# Designing a Minibinder for Copper Resistance Protein C

How does a small helical protein hold a surface that is oily in some places and charged in others? Our target, copper resistance protein C from Pseudomonadota, offers a lysine-bearing strand, loops that mix acidic and hydrophobic side chains, and a greasy helix. Covering nonpolar groups usually pays, but polar groups need new partners when they give up their water.

Here is the target: MPIIAGRALRLSLFLAGCLTSAGAFAHAHLQQPLPAAGSEVEASPQALTLNFSEGIETQFSGVTLTGPQQKTITLGKPVRSDSNKAQLTVPVEQALTPGEYTVDWHVVSVDGHKTKGQYTFTVK

And here is our starting binder, 80 residues forming three helices: QELDLSADEAVALGDIWMRRIDRKVRRARRPSERLRMLQRAFRRLFREFRRLYRRGELSDRIRRELFEQLRQIWEAVRAQ

Predicted starting complex, target first:
Amino acid sequence: MPIIAGRALRLSLFLAGCLTSAGAFAHAHLQQPLPAAGSEVEASPQALTLNFSEGIETQFSGVTLTGPQQKTITLGKPVRSDSNKAQLTVPVEQALTPGEYTVDWHVVSVDGHKTKGQYTFTVK
Amino acid sequence: QELDLSADEAVALGDIWMRRIDRKVRRARRPSERLRMLQRAFRRLFREFRRLYRRGELSDRIRRELFEQLRQIWEAVRAQ
Repeated sequence: MPIIAGRALRLSLFLAGCLTSAGAFAHAHLQQPLPAAGSEVEASPQALTLNFSEGIETQFSGVTLTGPQQKTITLGKPVRSDSNKAQLTVPVEQALTPGEYTVDWHVVSVDGHKTKGQYTFTVK
Repeated sequence: QELDLSADEAVALGDIWMRRIDRKVRRARRPSERLRMLQRAFRRLFREFRRLYRRGELSDRIRRELFEQLRQIWEAVRAQ
């Protein structure tokens, strides 16, 4: 192997480190939404709170709420807590009538992995 | 379920990472810590560059923007 001067060696080690597969990547998975997945709630929630396993980038994240008869429910602007980068809060700006609701979400983790998922809850 | 970033999302996320890494590198106390942060950022950006290249999704604009981000990391490494 050729002998490389000091700066070139440092740069070569940097590139070699970039090529090793040590790395890895956390995908954001939904953990504890509120209302909870599969739950029945007594009153219309004022917000959806989605907790993830990793911090999220809100710029590329979104939530859609669909109610009975596939009616799309208007939601407020998603907000990430400054103190908890893994928590997305979405205001519910209209009262939800009784029925089953479907939450579709997509997020990008701070490590750059995009994921999506779905859960439901019921309003009594 | 895992999804891929669009080309525009990859560029925008790269800009976010560049601002974030700049702040963290300025606060890091050890050269090895600074290099690890830069290496992590480089790998993330190069992964997206490689993915878009393989899919034929690197327009001239996207290529230049991602390459500029990679170049900035490289210059920061050379300055260490």

Every structure and change in binding we discuss is computed, not measured.

At the outset, the binder's N-terminal tail lies along target K114 and K116. Its first helix covers target F60, while its second and third meet the target helix around L11 and F14. Each trial makes substitutions in the running best, initially this design. Substituted residues always belong to the binder.

## Trial 1

We begin in the first helix with I16→D, W17→Y and R20→K. I16 rests on target F60, W17 hydrogen-bonds to the backbone of target V110, and R20 pairs with target E57.

This variant is predicted to bind far less tightly than the running best. It cannot be placed reliably on the target. A carboxylate beside a phenyl ring is plausibly costly, but we cannot separate the three changes.

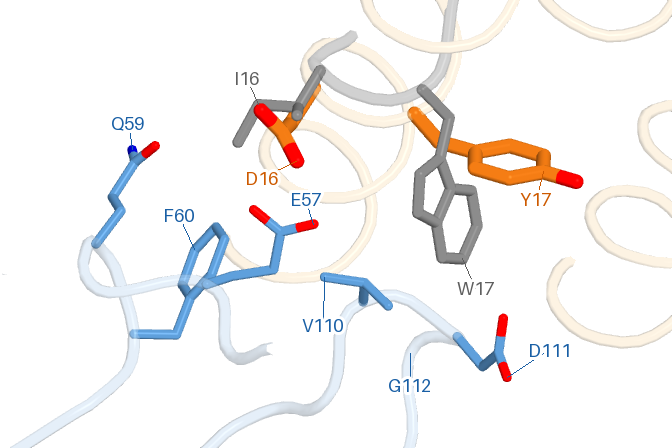
W17→Y and I16→D overlaid on the earlier pose near target F60 and V110, with old side chains gray, new ones orange and target residues blue. Each close-up shows one of several predicted models, with close polar atoms joined by dashes; only those that persist from model to model count as bonds in the text.

## Trial 2

Next come E2→D in the tail and E9→P in the first helix. E2 hydrogen-bonds to target H27; E9 touches target F60 and forms a salt bridge with target K114.

Against the running best, the computed outcome is strongly negative for binding, and no dependable arrangement emerges. Proline removes a charge and can disturb a helix, though the shorter aspartate could also contribute.

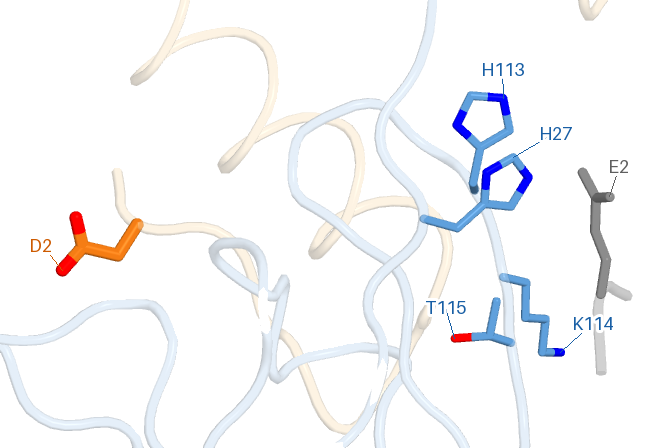
E2→D overlaid on the earlier pose, near target H27 and K114.

## Trial 3

Now take E9→F and V77→I. E9 pairs with target K114, while V77, in the third helix, sits against target L11 and F14.

Introduced into the running best, the pair produces a large predicted loss in binding. The binder's position becomes uncertain. Losing the salt bridge is one possible cause, and crowding by isoleucine is another.

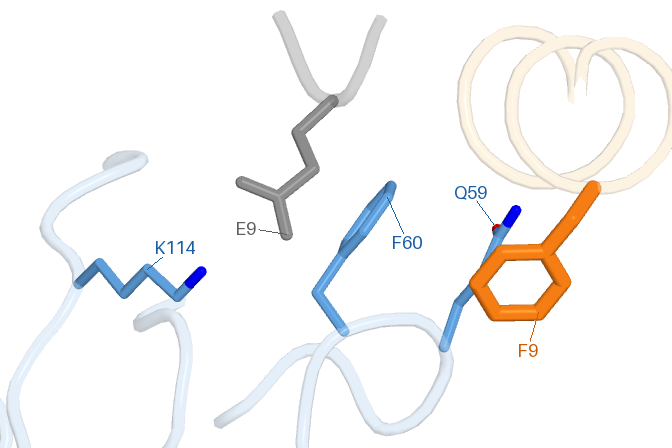
E9→F overlaid on the earlier pose, beside target Q59, F60 and K114.

## Trial 4

In the second helix we have R40→P and F42→S. R40 only grazes target D111, whereas F42 lies against target F14 and C18.

The variant's predicted affinity comes out about even, so the running best stays. S42 still meets target F14, and P40 has no lasting partner. Binder L35 gains target R10, while several contacts disappear, including binder R44's salt bridge to target D111. Tolerance of such drastic substitutions suggests that this stretch contributes little.

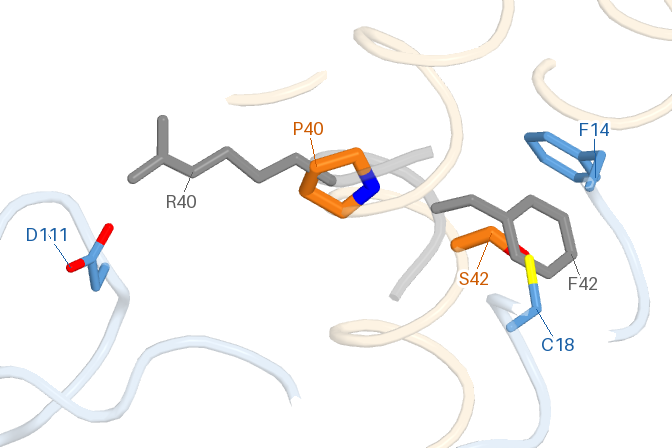
F42→S and R40→P with target F14, C18 and D111.

## Trial 5

Here E2→D returns, accompanied by L35→I in the second helix. E2 hydrogen-bonds to target H27, and L35 brushes target F14.

This variant is expected to bind about as tightly as the running best, which we retain. D2 touches target H27 without the hydrogen bond, and I35 remains marginal. That bond looks dispensable, pointing to proline as the likelier problem in trial 2.

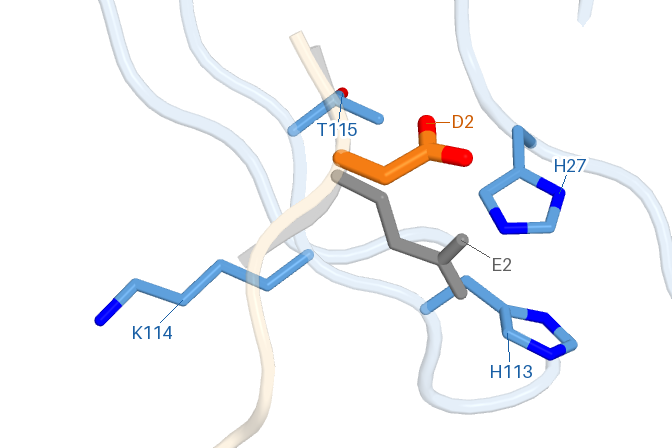
E2→D beside target H27 and H113.

## Trial 6

Consider A12→F and R78→Y. A12, in the first helix, touches target F60. R78, in the third, contacts target L11 and sits near the like charge of target R7.

The computed comparison with the running best is sharply negative for binding, with no trustworthy placement. Perhaps phenylalanine is too bulky here, outweighing any relief of charge repulsion, although tyrosine may itself fit poorly.

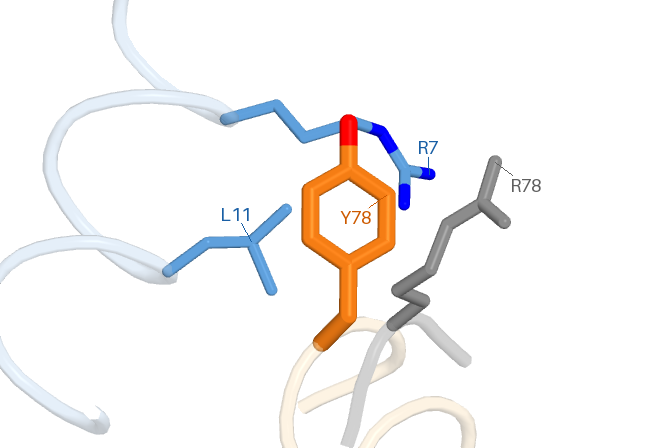
R78→Y overlaid on the earlier pose, near target R7 and L11.

## Trial 7

This trial combines I16→L, R29→E and R44→L. I16 leans on target F60, R29 occupies a loop with no regular target partner, and R44, in the second helix, pairs with target D111.

Together they produce a predicted gain in binding, and we carry all three forward. L16 only skims target E57, Q59 and F60. L44 settles against target G112, and binder R47 gains a hydrogen bond to target H113. These contacts may more than repay the lost salt bridge, but no single substitution can take the credit.

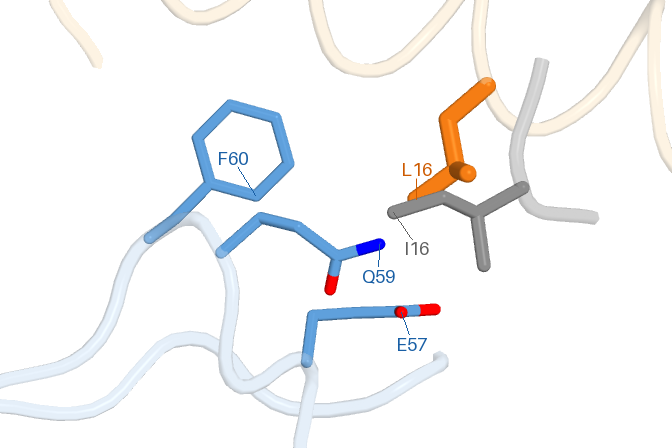
I16→L with target E57, Q59 and F60.

## Trial 8

Now we make A12→G and E75→I. A12 contacts target F60; E75, in the third helix, has no consistent target contact.

The modelled affinity comes out ahead, making this the running best. G12 hardly reaches target F60 and I75 finds no partner, but binder L13 now meets target V108. Removing a methyl group may let the first helix settle differently. That would fit the phenylalanine result, though neither trial isolates position 12.

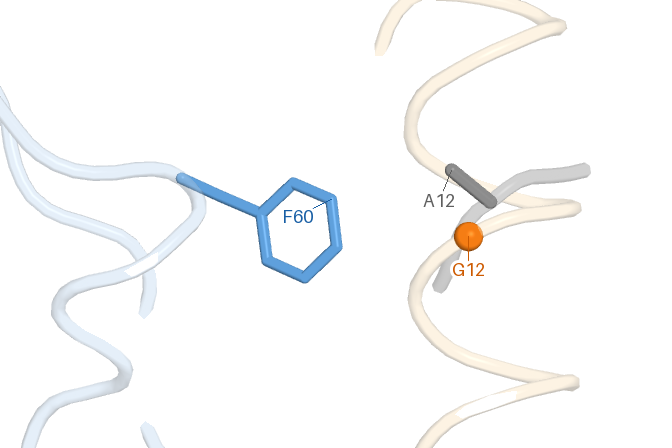
A12→G beside target F60.

## Trial 9

Next are Q1→K, L5→V and R20→L. Q1 shares a backbone hydrogen bond with target K116, and L5 lies against target V108 and K114. R20 pairs with target E57 but also approaches target R80.

The variant is predicted to bind much less tightly than the running best. No reliable complex emerges. A lysine facing a lysine, a shorter hydrophobic side chain and a missing salt bridge are all plausible costs.

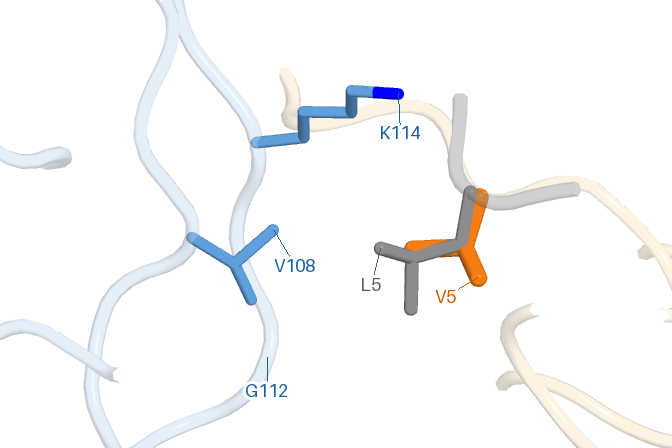
L5→V overlaid on the earlier pose, near target V108, G112 and K114.

## Trial 10

What about Q1→E, D4→F and Q39→R? Q1 lies along target K116, and D4 grazes target K114. Q39, in the second helix, hydrogen-bonds to the backbone of target F14 and touches target C18.

The computed outcome is heavily negative for binding. E1 adds a salt bridge to target K116, and F4 stays peripheral. R39 loses the hydrogen bond, and binder L13 leaves target V108. Those losses may outweigh the new charge pair.

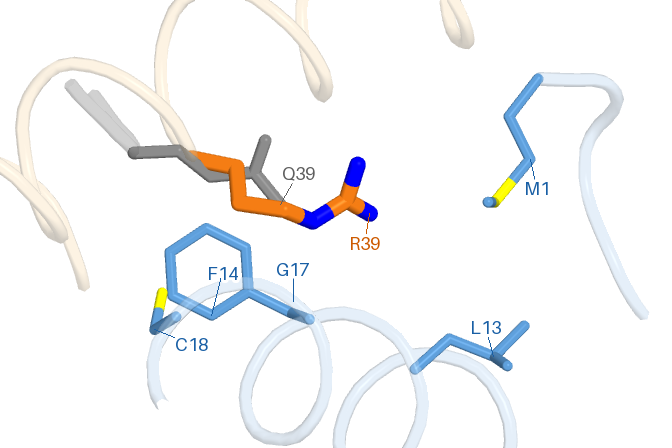
Q39→R with target F14, G17 and C18.

## Trial 11

We turn to L5→I, E9→L and R78→Y. L5 touches target V108 and K114, E9 pairs with that same lysine, and R78 lies by target L11 and R7.

In the running best, these produce a large predicted loss in binding, leaving the binder without a clear placement. Every replacement of E9 has accompanied such a loss, suggesting that its charge matters. However, R78→Y also appeared in an earlier setback.

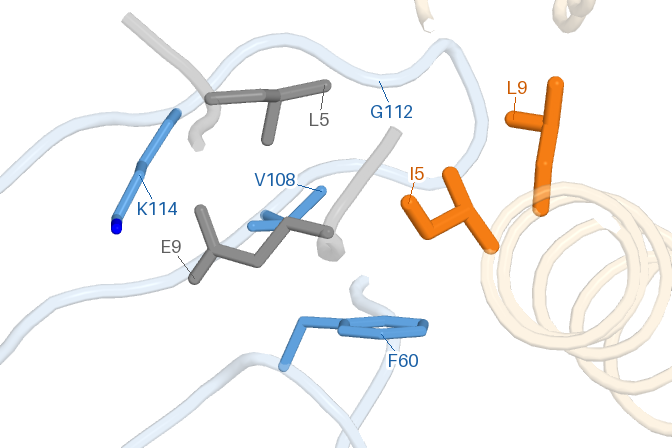
L5→I and E9→L overlaid on the earlier pose, near target F60, V108 and K114.

## Trial 12

Here we have E2→H, L3→D and R20→L. E2 contacts target H27, and R20 pairs with target E57. L3 bonds backbone to backbone with target K114 and rests against both it and target K116.

Expected affinity comes out far behind the running best, and the geometry is unresolved. Aspartate may suit the lysines' hydrocarbon stems poorly. Losing R20's salt bridge, as in trial 9, is also a candidate.

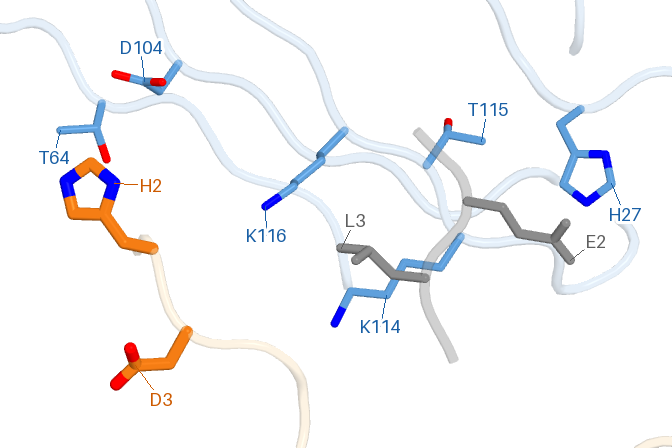
L3→D and E2→H overlaid on the earlier pose, near target H27, K114 and K116.

## Trial 13

Now take L3→M and E33→A. L3 lies against target K114 and K116, while E33, in the second helix, has no stable target partner.

This variant is predicted to bind more tightly, and it becomes the running best. M3 preserves leucine's contacts, but the whole binder shifts. Its W17 gains contact with target D111 and G112, and its R71 hydrogen-bonds to the backbone of target D111. Meanwhile, binder L5 leaves target V108, and binder Q39 leaves target F14 and C18. Flexible methionine might permit this rearrangement, though alanine could contribute too.

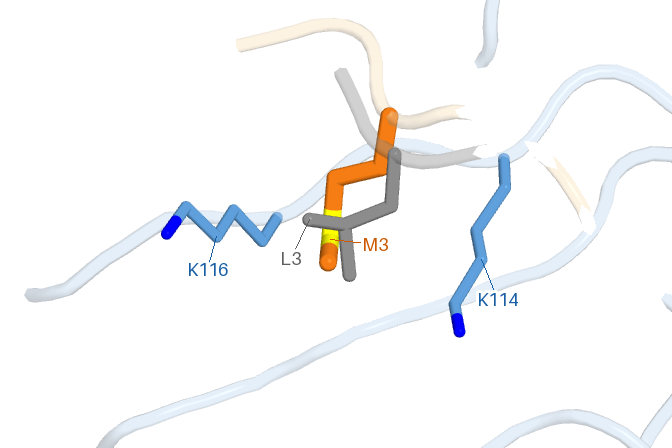
L3→M beside target K114 and K116, with the old binder overlaid on the new pose.

## Trial 14

The substitutions here are L5→Q and E65→D. L5 touches target K114, and E65, in the third helix, brushes target P2.

Computed against the running best, the result is strongly negative for binding. Q5 keeps its lysine contact and hydrogen-bonds to the backbone of target G112, while D65 grazes target L9. Binder E9 loses its packing against target K114, as does binder W17 against target D111. The new bond may not repay the cost of stripping water from glutamine.

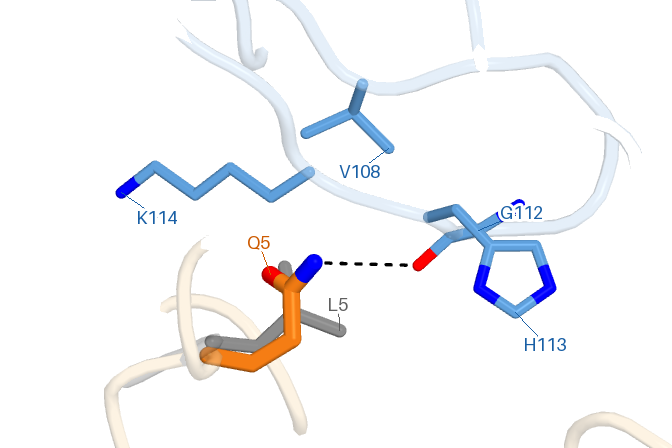
L5→Q with target V108, G112 and K114.

## Trial 15

We try L5→I with A41→S. L5 rests on target K114, while A41, in the second helix, just reaches target L15.

The pair produces essentially no net change in predicted binding, and is not kept. I5 maintains the lysine contact, and S41 has no persistent partner. Position 5 seems to accept another hydrophobic residue of equal size.

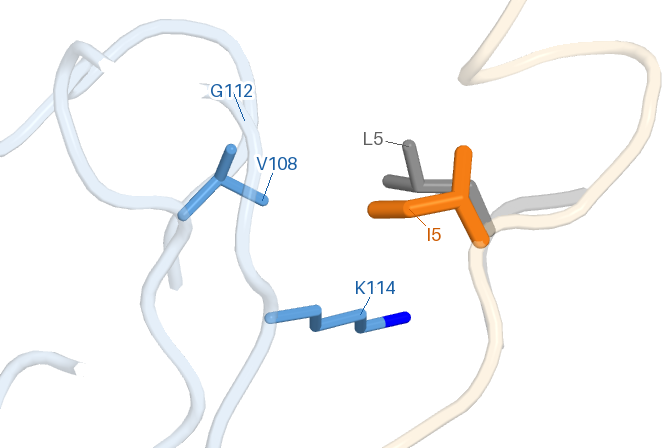
L5→I with target V108, G112 and K114.

## Trial 16

Next come E2→Q and R61→I. E2 hydrogen-bonds to target H27; R61, in the third helix, makes no sustained target contact.

Predicted affinity comes out roughly even, and the running best stands. Q2 touches target H27 without the hydrogen bond, while binder Q69 gains one to target S12. Again, the bond at position 2 appears optional.

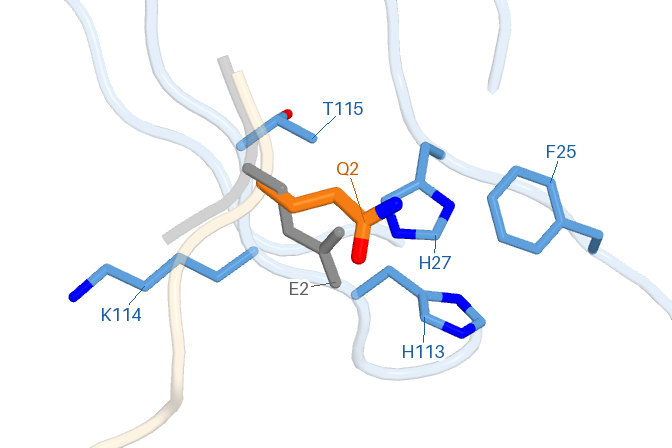
E2→Q near target F25, H27 and H113.

## Trial 17

Consider L13→K and R78→K. L13, in the first helix, sits against target F60 and V108. In the shifted arrangement, R78 forms a salt bridge with target D111.

The variant is expected to bind far less tightly than the running best. K78 retains its bridge. K13 leaves leucine's partners, pairing with target E57 and hydrogen-bonding to the backbone of target V110. The likely lesson is that these polar contacts cannot replace cover for the hydrophobic patch.

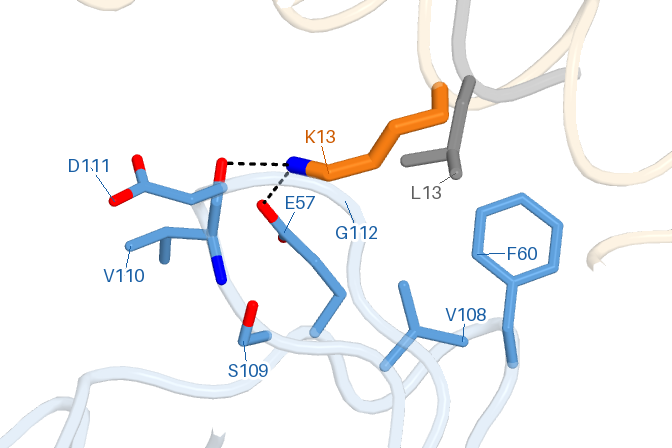
L13→K among target E57, F60, V108 and V110.

## Trial 18

Now we combine Q1→E, M3→E and R61→S. Q1 and M3 make backbone hydrogen bonds to target K116 and K114, respectively, and R61 has no regular partner.

The computed outcome is negative for binding. Both backbone bonds survive, yet neither glutamate forms a salt bridge. The contacts do not explain the loss, though position 3 may prefer a nonpolar side chain, consistent with the aspartate result.

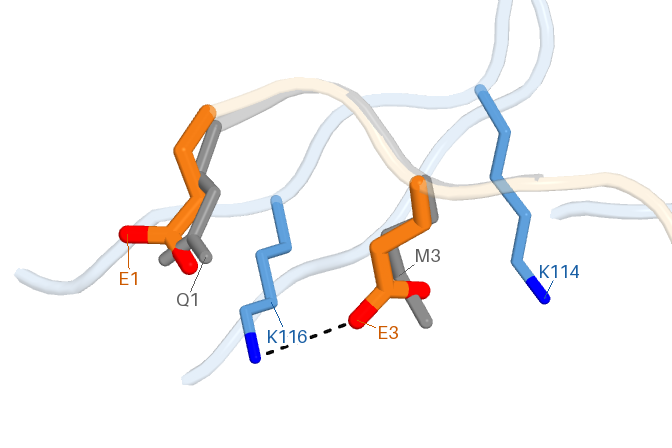
M3→E and Q1→E beside target K114 and K116.

## Trial 19

Here we make E29→G in a loop and R61→E in the third helix. Neither original residue engages the target consistently.

Introduced into the running best, they produce no appreciable change in predicted binding, and are not carried forward. Neither new residue finds a partner, probably because both lie outside the interface.

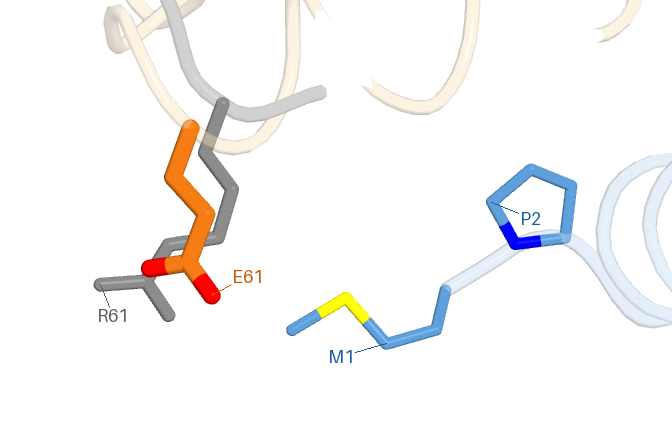
R61→E with target M1 and P2.

## What this target wants from a binder

Our overall best comes from trial 13 and is predicted to bind far better than the start, with a confidently modelled interface. It carries L3→M, A12→G, I16→L, R29→E, E33→A, R44→L and E75→I.

Its sequence is: QEMDLSADEAVGLGDLWMRRIDRKVRRAERPSARLRMLQRAFRLLFREFRRLYRRGELSDRIRRELFEQLRQIWIAVRAQ

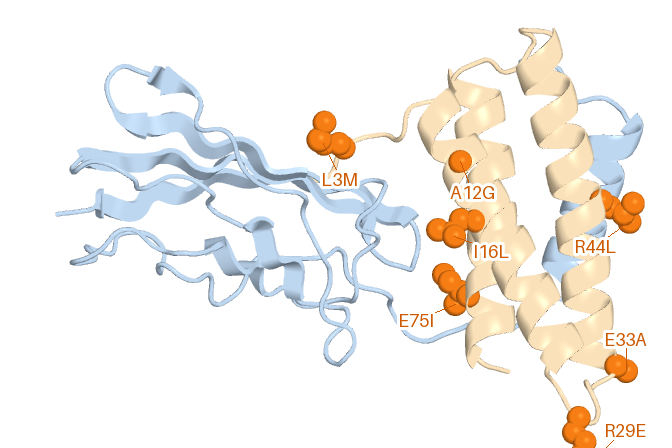
The final complex, with the target pale blue, the binder pale orange and side chains that differ from the start as orange spheres.

So what do the predictions favor? First, they favor a tail whose backbone pairs with target K114 and K116, with nonpolar side chains alongside: methionine or leucine at binder position 3, and leucine or isoleucine at 5.

In the binder's first helix, they favor glutamate at 9 for target K114, a small residue at 12, and leucine at 13 over target F60 and V108. Binder W17 covers target D111 and G112, and binder R20 pairs with target E57. The third helix grips the target's V110 to H113 segment through binder R71, W74, I75 and R78, although those positions are less thoroughly tested. Binder positions 2, 29 and 61 appear permissive.

Because the substitutions come in groups, these preferences remain inferences. The predictions argue against bulk at binder position 12, against removing the charges at 9 and 20, and against polar or charged replacements at 3, 5 and 13, even when they offer a new hydrogen bond or salt bridge.